Q: The target is an HK97 gp10 family phage protein from Clostridium: MTAQMPDDIIKQIRQLGSRLDTVAPAMVKGGAEVLAEEVLRNIAKHSRTGGLEKSVTVGKPEKDKNQVWRCKVYFKGRSKTLQRDDGAIVQRKKPVPYSQIALHMEYGTSKEAASPNVRTALESSKEKIEGRMRYEFLQGTKE

The starting minibinder is: MHIDGDVIADFAQPALIALQRALKDTLKALEKPEKKGRPPTPDELRKAEEALQRAKELMREFAKR

A: All structures and outcomes here are computed predictions, plausible but untested by experiment.

Q: With the starting design as the reference, is the first trial, F11A/L16N/L19G/R65L, predicted to help, hurt or be neutral?

A: It hurts, and no reliable complex emerges. In the reference, binder Phe11 lies against target Val28, Gly31, Ala32, Ile129 and Met133, the two leucines meet Met27 and Leu20, and Arg65 hydrogen-bonds to Arg134. Stripping away so much hydrophobic surface probably explains the loss.

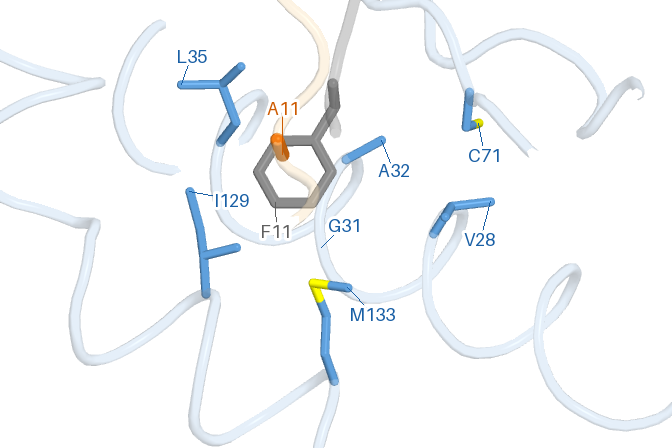
F11A, with the old side chain gray, the new one orange, and target residues including Val28, Ile129 and Met133 blue. These views use one predicted model apiece and draw its polar contacts as dashes; the text follows the consensus of the predictions, so the two can differ.

Q: Does L30V/K56R/R65S enhance predicted binding?

A: Yes, and it becomes the reference. In the binder's first helix, Val30 nestles against target Ile10 and Ile13, which leucine only grazed, suggesting a better hydrophobic fit. Arg56 preserves the hydrogen bond to target Gln12, while binder Lys64 takes over position 65's backbone bond to Arg134.

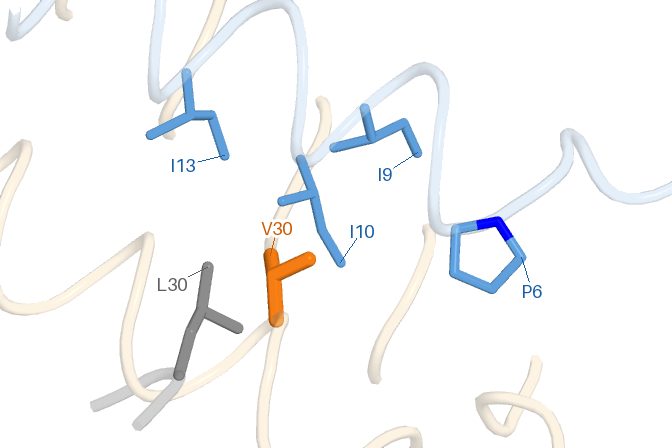
L30V beside target Ile10 and Ile13.

Q: Does L52F/A55K retain less predicted affinity than the reference?

A: Yes, far less, with no credible bound arrangement. In the binder's second helix, Leu52 rested on target Gln12 and Ile13, and Ala55 brushed Leu16. A bulky ring may crowd this largely hydrophobic surface, or a charge may be poorly accommodated.

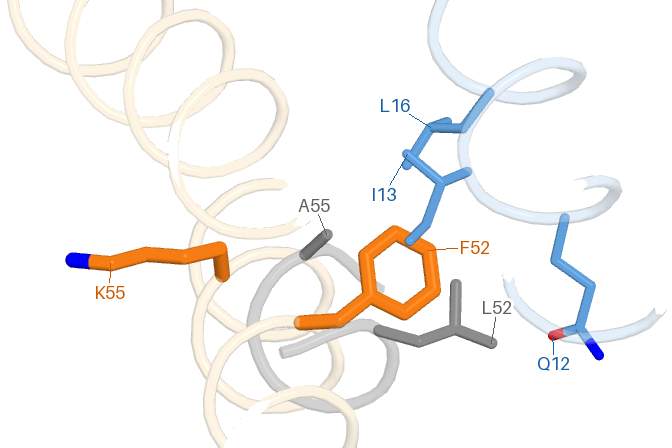
L52F/A55K near target Gln12, Ile13 and Leu16.

Q: How does A55L/S65T rate in the predictions?

A: It helps and is carried forward. Binder Leu55 reaches target Ile13, plausibly filling space that alanine left empty. Thr65, like serine, only skims target Arg134.

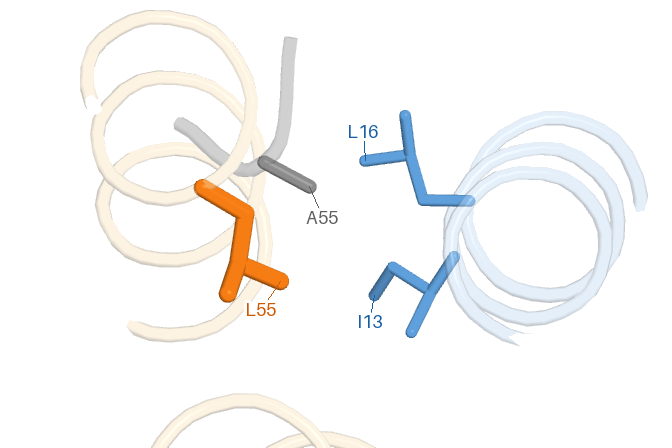
A55L with target Ile13 and Leu16.

Q: Is I3F/T26V/R38M expected to strengthen binding?

A: No, it greatly weakens it. Binder Phe3 adds target Phe75, Ala102 and Val118 to isoleucine's contacts, Val26 stays on Ile13, and Met38 finds no lasting partner. However, binder Glu31 loses its salt bridge to Arg14 and Leu55 leaves Ile13, which may outweigh those gains.

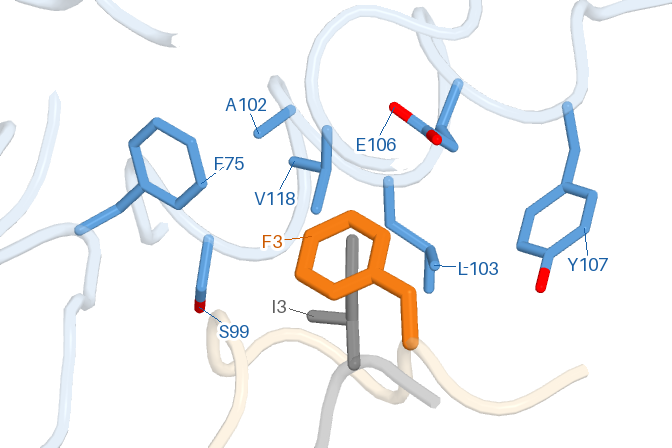
I3F among target Phe75, Leu103, Glu106 and Val118.

Q: Does L16F/L19E have less modelled affinity than the reference?

A: Yes, it has less. Both binder leucines touched target Leu20. Phe16 extends to Ala24, Met27, Val28 and Met133, but Glu19 loses contact, perhaps because a carboxylate makes a poor neighbor for leucine.

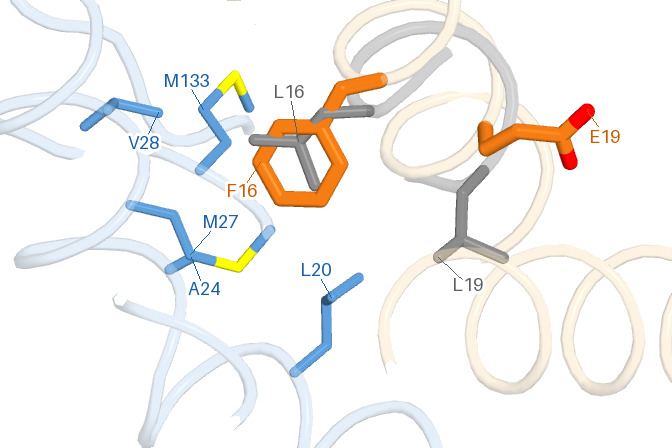
L16F/L19E near target Leu20, Met27 and Met133.

Q: What is the predicted verdict on H2Y/V7R/F11P/E49R?

A: It helps, giving a new reference. Binder Pro11 cannot donate a backbone hydrogen bond, and the bond to target Cys71 disappears, but its ring keeps Gly31, Ala32 and Ile129 and adds Leu35. Binder Asp10 gains a salt bridge to Arg70. Tyr2 and Arg7 make little contact, and Arg49 stays on target Ile9. No mutation can take sole credit.

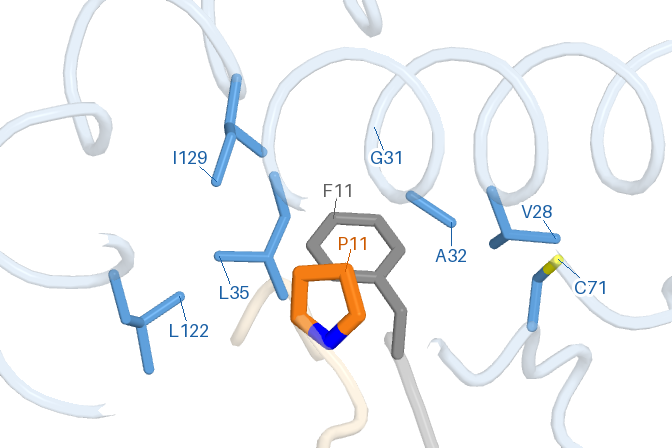
F11P against target Gly31, Ala32, Leu35 and Ile129.

Q: Does D10Y/Q13F/L19W/A48V improve computed binding?

A: No, it reduces it sharply. Binder Trp19 and Val48 broaden their contacts, and Phe13 remains on target Met133. But uncharged Tyr10 forfeits the salt bridge to target Arg70, and the bridge to Arg14 also goes. The added bulk apparently cannot compensate.

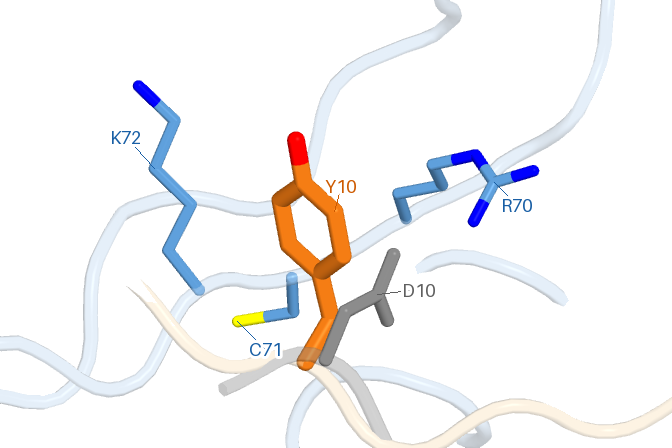
D10Y beside target Arg70, Cys71 and Lys72.

Q: Is L23Q/R49I predicted to hold less affinity than the reference?

A: Yes, much less. Binder Gln23 adds hydrogen bonds to target Gly17 and Asp21, and Ile49 still meets Ile9. Yet binder Leu27 leaves Ile13 and Arg14, and Glu31 loses its salt bridge. A polar side chain replacing leucine may unsettle the first helix.

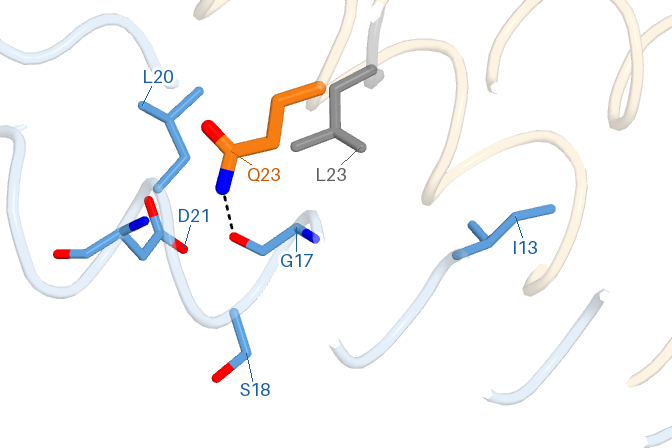
L23Q near target Gly17, Leu20 and Asp21.

Q: Should I8Y/A63D help, hurt or be neutral?

A: It is predicted to be about neutral, so the reference stays. Binder Tyr8 trades target Tyr74 and Val118 for Lys72. Asp63 loses alanine's backbone bond to Arg134, but binder Glu61 supplies one, so the exchanges may cancel.

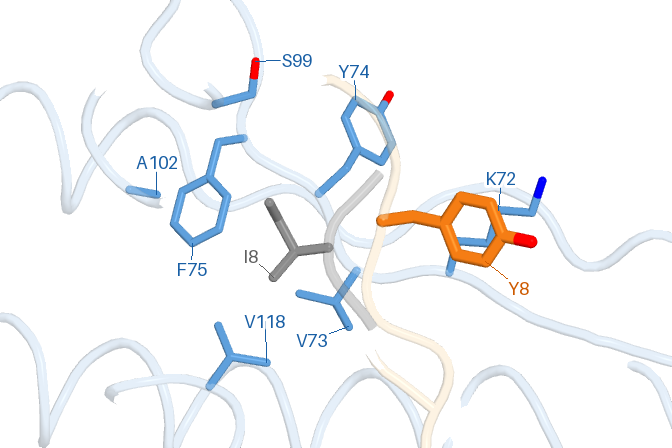
I8Y with target Lys72, Tyr74 and Val118.

Q: Does I8L/D10M/L23I/A63D enhance modelled binding?

A: No, it reduces it. Binder Leu8 and Ile23 remain in contact, while Asp63 again sits loosely. Met10 abandons target Arg70 for Ala32, binder Ala9 loses its backbone bond to Val73, and Pro11 leaves Ala32 and Ile129. The loop seems to slip without its charge pairing.

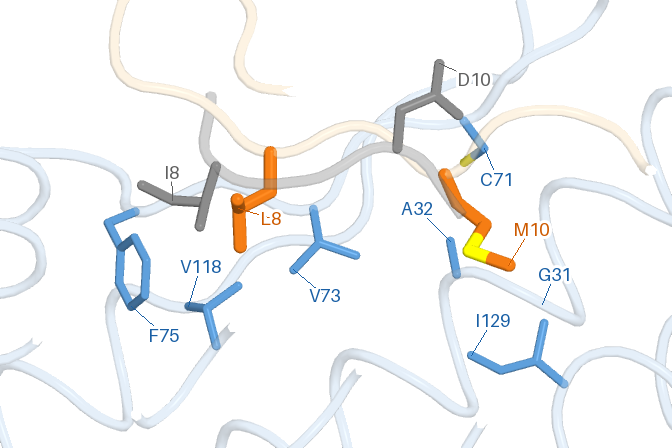
D10M/I8L near target Ala32, Phe75 and Val118.

Q: Does D6L/R7K/I8K/A9G keep less predicted affinity than the reference?

A: Yes, and the binder shifts position. Its Leu6 finds target Leu103 and Val118, but Lys7 only grazes Tyr107, and Lys8 and Gly9 lose contact. Both the Val73 backbone bond and the Arg70 salt bridge vanish, possibly because glycine makes the loop too flexible.

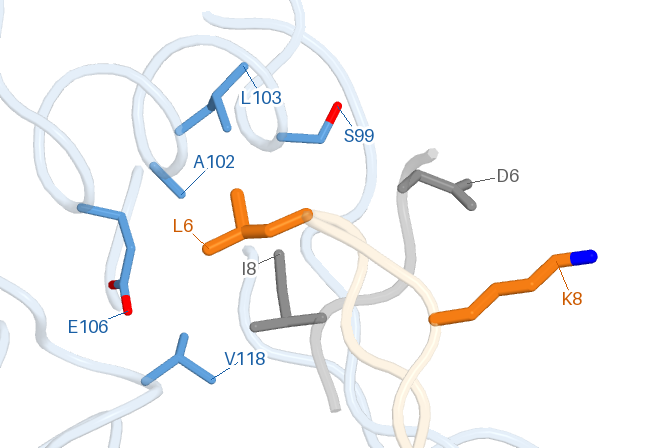
I8K/D6L near target Leu103 and Val118, with the old binder overlaid on the new pose.

Q: How do the predictions rate A12P/K24N/F62Y/T65S?

A: It helps and becomes the reference. Binder Pro12 reaches target Ile129 and may stiffen the loop. Asn24 turns simple contact with target Gln67 into hydrogen bonds to the backbone of Asn66 and Gln67. Tyr62 preserves packing against Met27 and Phe137, and Ser65 gains a backbone bond to Arg134. Any of these could contribute.

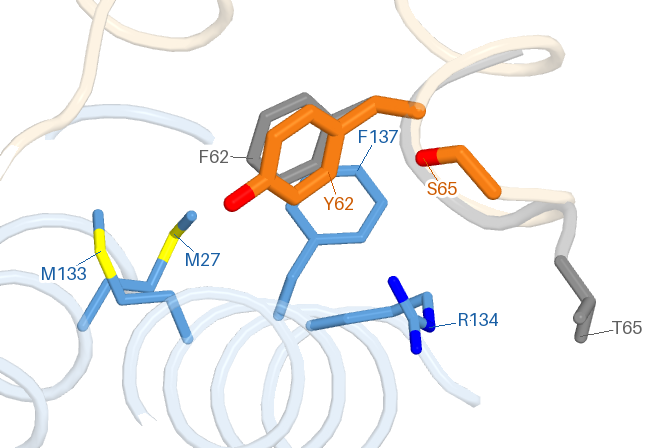
F62Y/T65S beside target Met27, Arg134 and Phe137.

Q: Is D6R/L16F/R21H/E31D expected to bind more tightly?

A: No, binding is essentially unaltered, and the reference stands. Binder Phe16 again spreads over more hydrophobic surface without a net gain. Arg6 and His21 remain peripheral, while the shorter Asp31 preserves the salt bridge to target Arg14.

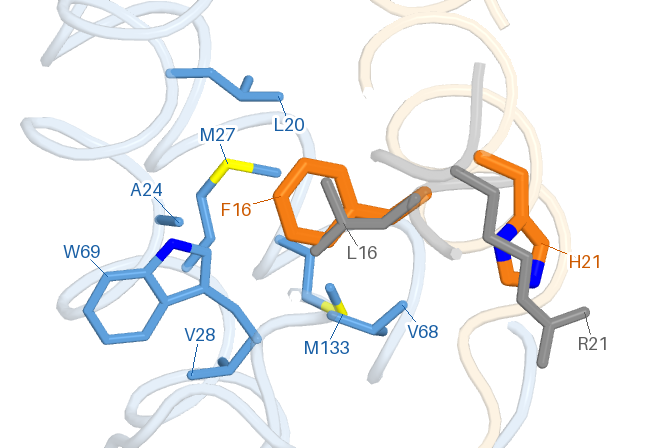
L16F/R21H with target Leu20, Met27, Val68 and Met133.

Q: Does R7H/D10N/L16K/R56Q retain less computed affinity than the reference?

A: Yes, and the binder moves. Its His7 bonds to target Lys72, but Asn10 loses the Arg70 salt bridge and Gln56 the Gln12 hydrogen bond. Lys16 bonds to target Trp69's backbone, yet places a charge among Met27, Val28 and Met133, which is probably costly.

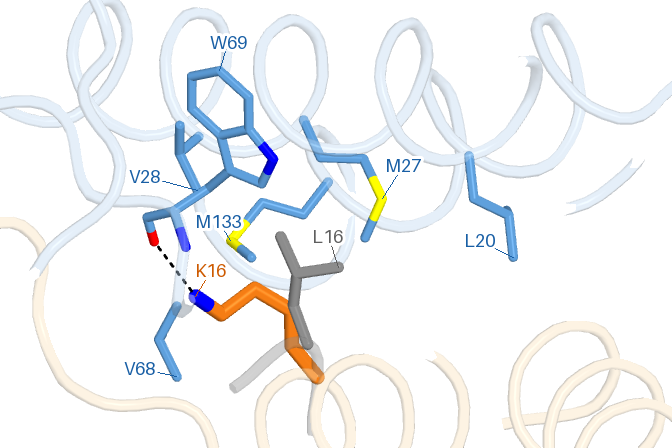
L16K among target Met27, Val28, Trp69 and Met133.

Q: Is I8K/A48L predicted to help, hurt or be neutral?

A: It helps and is adopted as the reference. Binder Lys8 adds target Tyr74 to its Lys72 contact, while Leu48 switches from Met5 to the hydrophobic Ile13. Binder Asp6 gains a salt bridge to Lys72, and Arg7 a hydrogen bond to Ser99. Lys8's earlier poor showing therefore seems to depend on context.

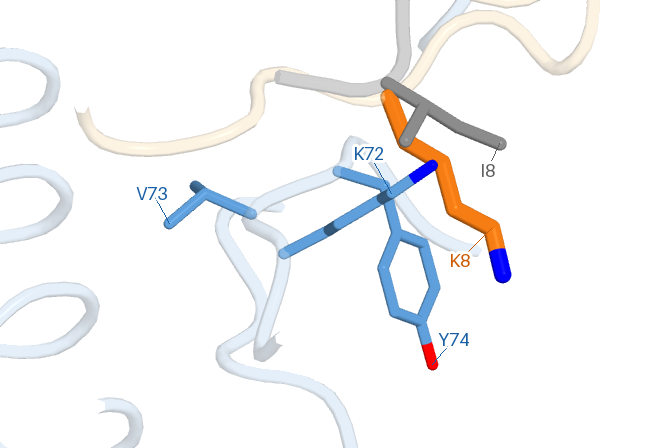
I8K beside target Lys72, Val73 and Tyr74.

Q: Does K8R/P11G/V30I enhance predicted binding?

A: No, it reduces it. Binder Ile30 matches valine's contacts, but Arg8 and Gly11 detach, and the loop's bonds to target Lys72 and Ser99 disappear. Glycine offers neither proline's hydrophobic ring nor its rigidity, a likely cause.

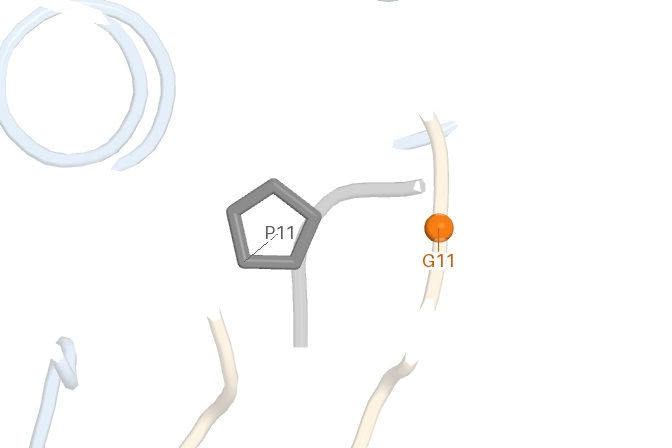
P11G, with the old binder overlaid on the new pose and no target residue near enough to draw.

Q: Does L19I/Y62F/S65D have less expected affinity than the reference?

A: No, about the same, so the reference remains. Binder Ile19 loosens from target Leu20 and Asp65 loses its backbone bond to Arg134, but Phe62 supplies that bond and adds Met133, perhaps evening things out.

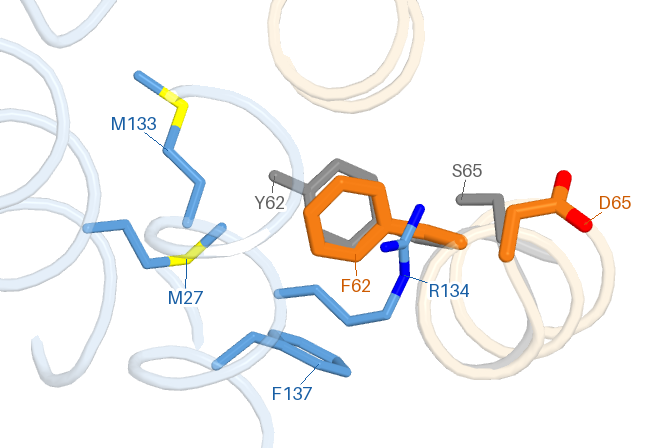
Y62F/S65D near target Met27, Met133, Arg134 and Phe137.

Q: Which design is best overall?

A: The reference formed by I8K/A48L, predicted to bind far better than the start: MYIDGDRKADPPQPALIALQRALNDTLKAVEKPEKKGRPPTPDELRKLREALQRLRELMREYAKS

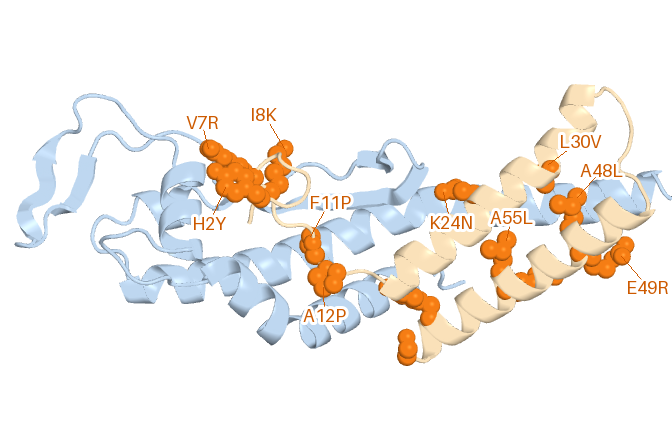
The final complex, with the target pale blue, the binder pale orange and side chains differing from the start as orange spheres.

Q: What does this target want from a binder?

A: The predictions favor a firm loop along the target's strand. Binder Ala9 pairs with Val73's backbone, acidic residues at 4, 6 and 10 meet Lys72 and Arg70, and prolines at 11 and 12 cover the hydrophobic patch around Ile129.

On the binder's helices, they favor aliphatic side chains at 30, 48, 52 and 55 around target Ile13, leucines at 16, 19 and 23 toward Met27 and Leu20, and an aromatic at 62 against Phe137. Polar partners complete the interface: binder Gln20 and Asn24 for exposed backbone, Arg56 for Gln12, and an acid at 31 or 34 for Arg14.

Although mutations come in groups, the predictions argue against glycine at binder positions 9 and 11, removing Asp10's charge, polar residues at 16, 19 and 23, and combining a ring at 52 with a charge at 55. Extra aromatic contact alone is no promise of better predicted binding.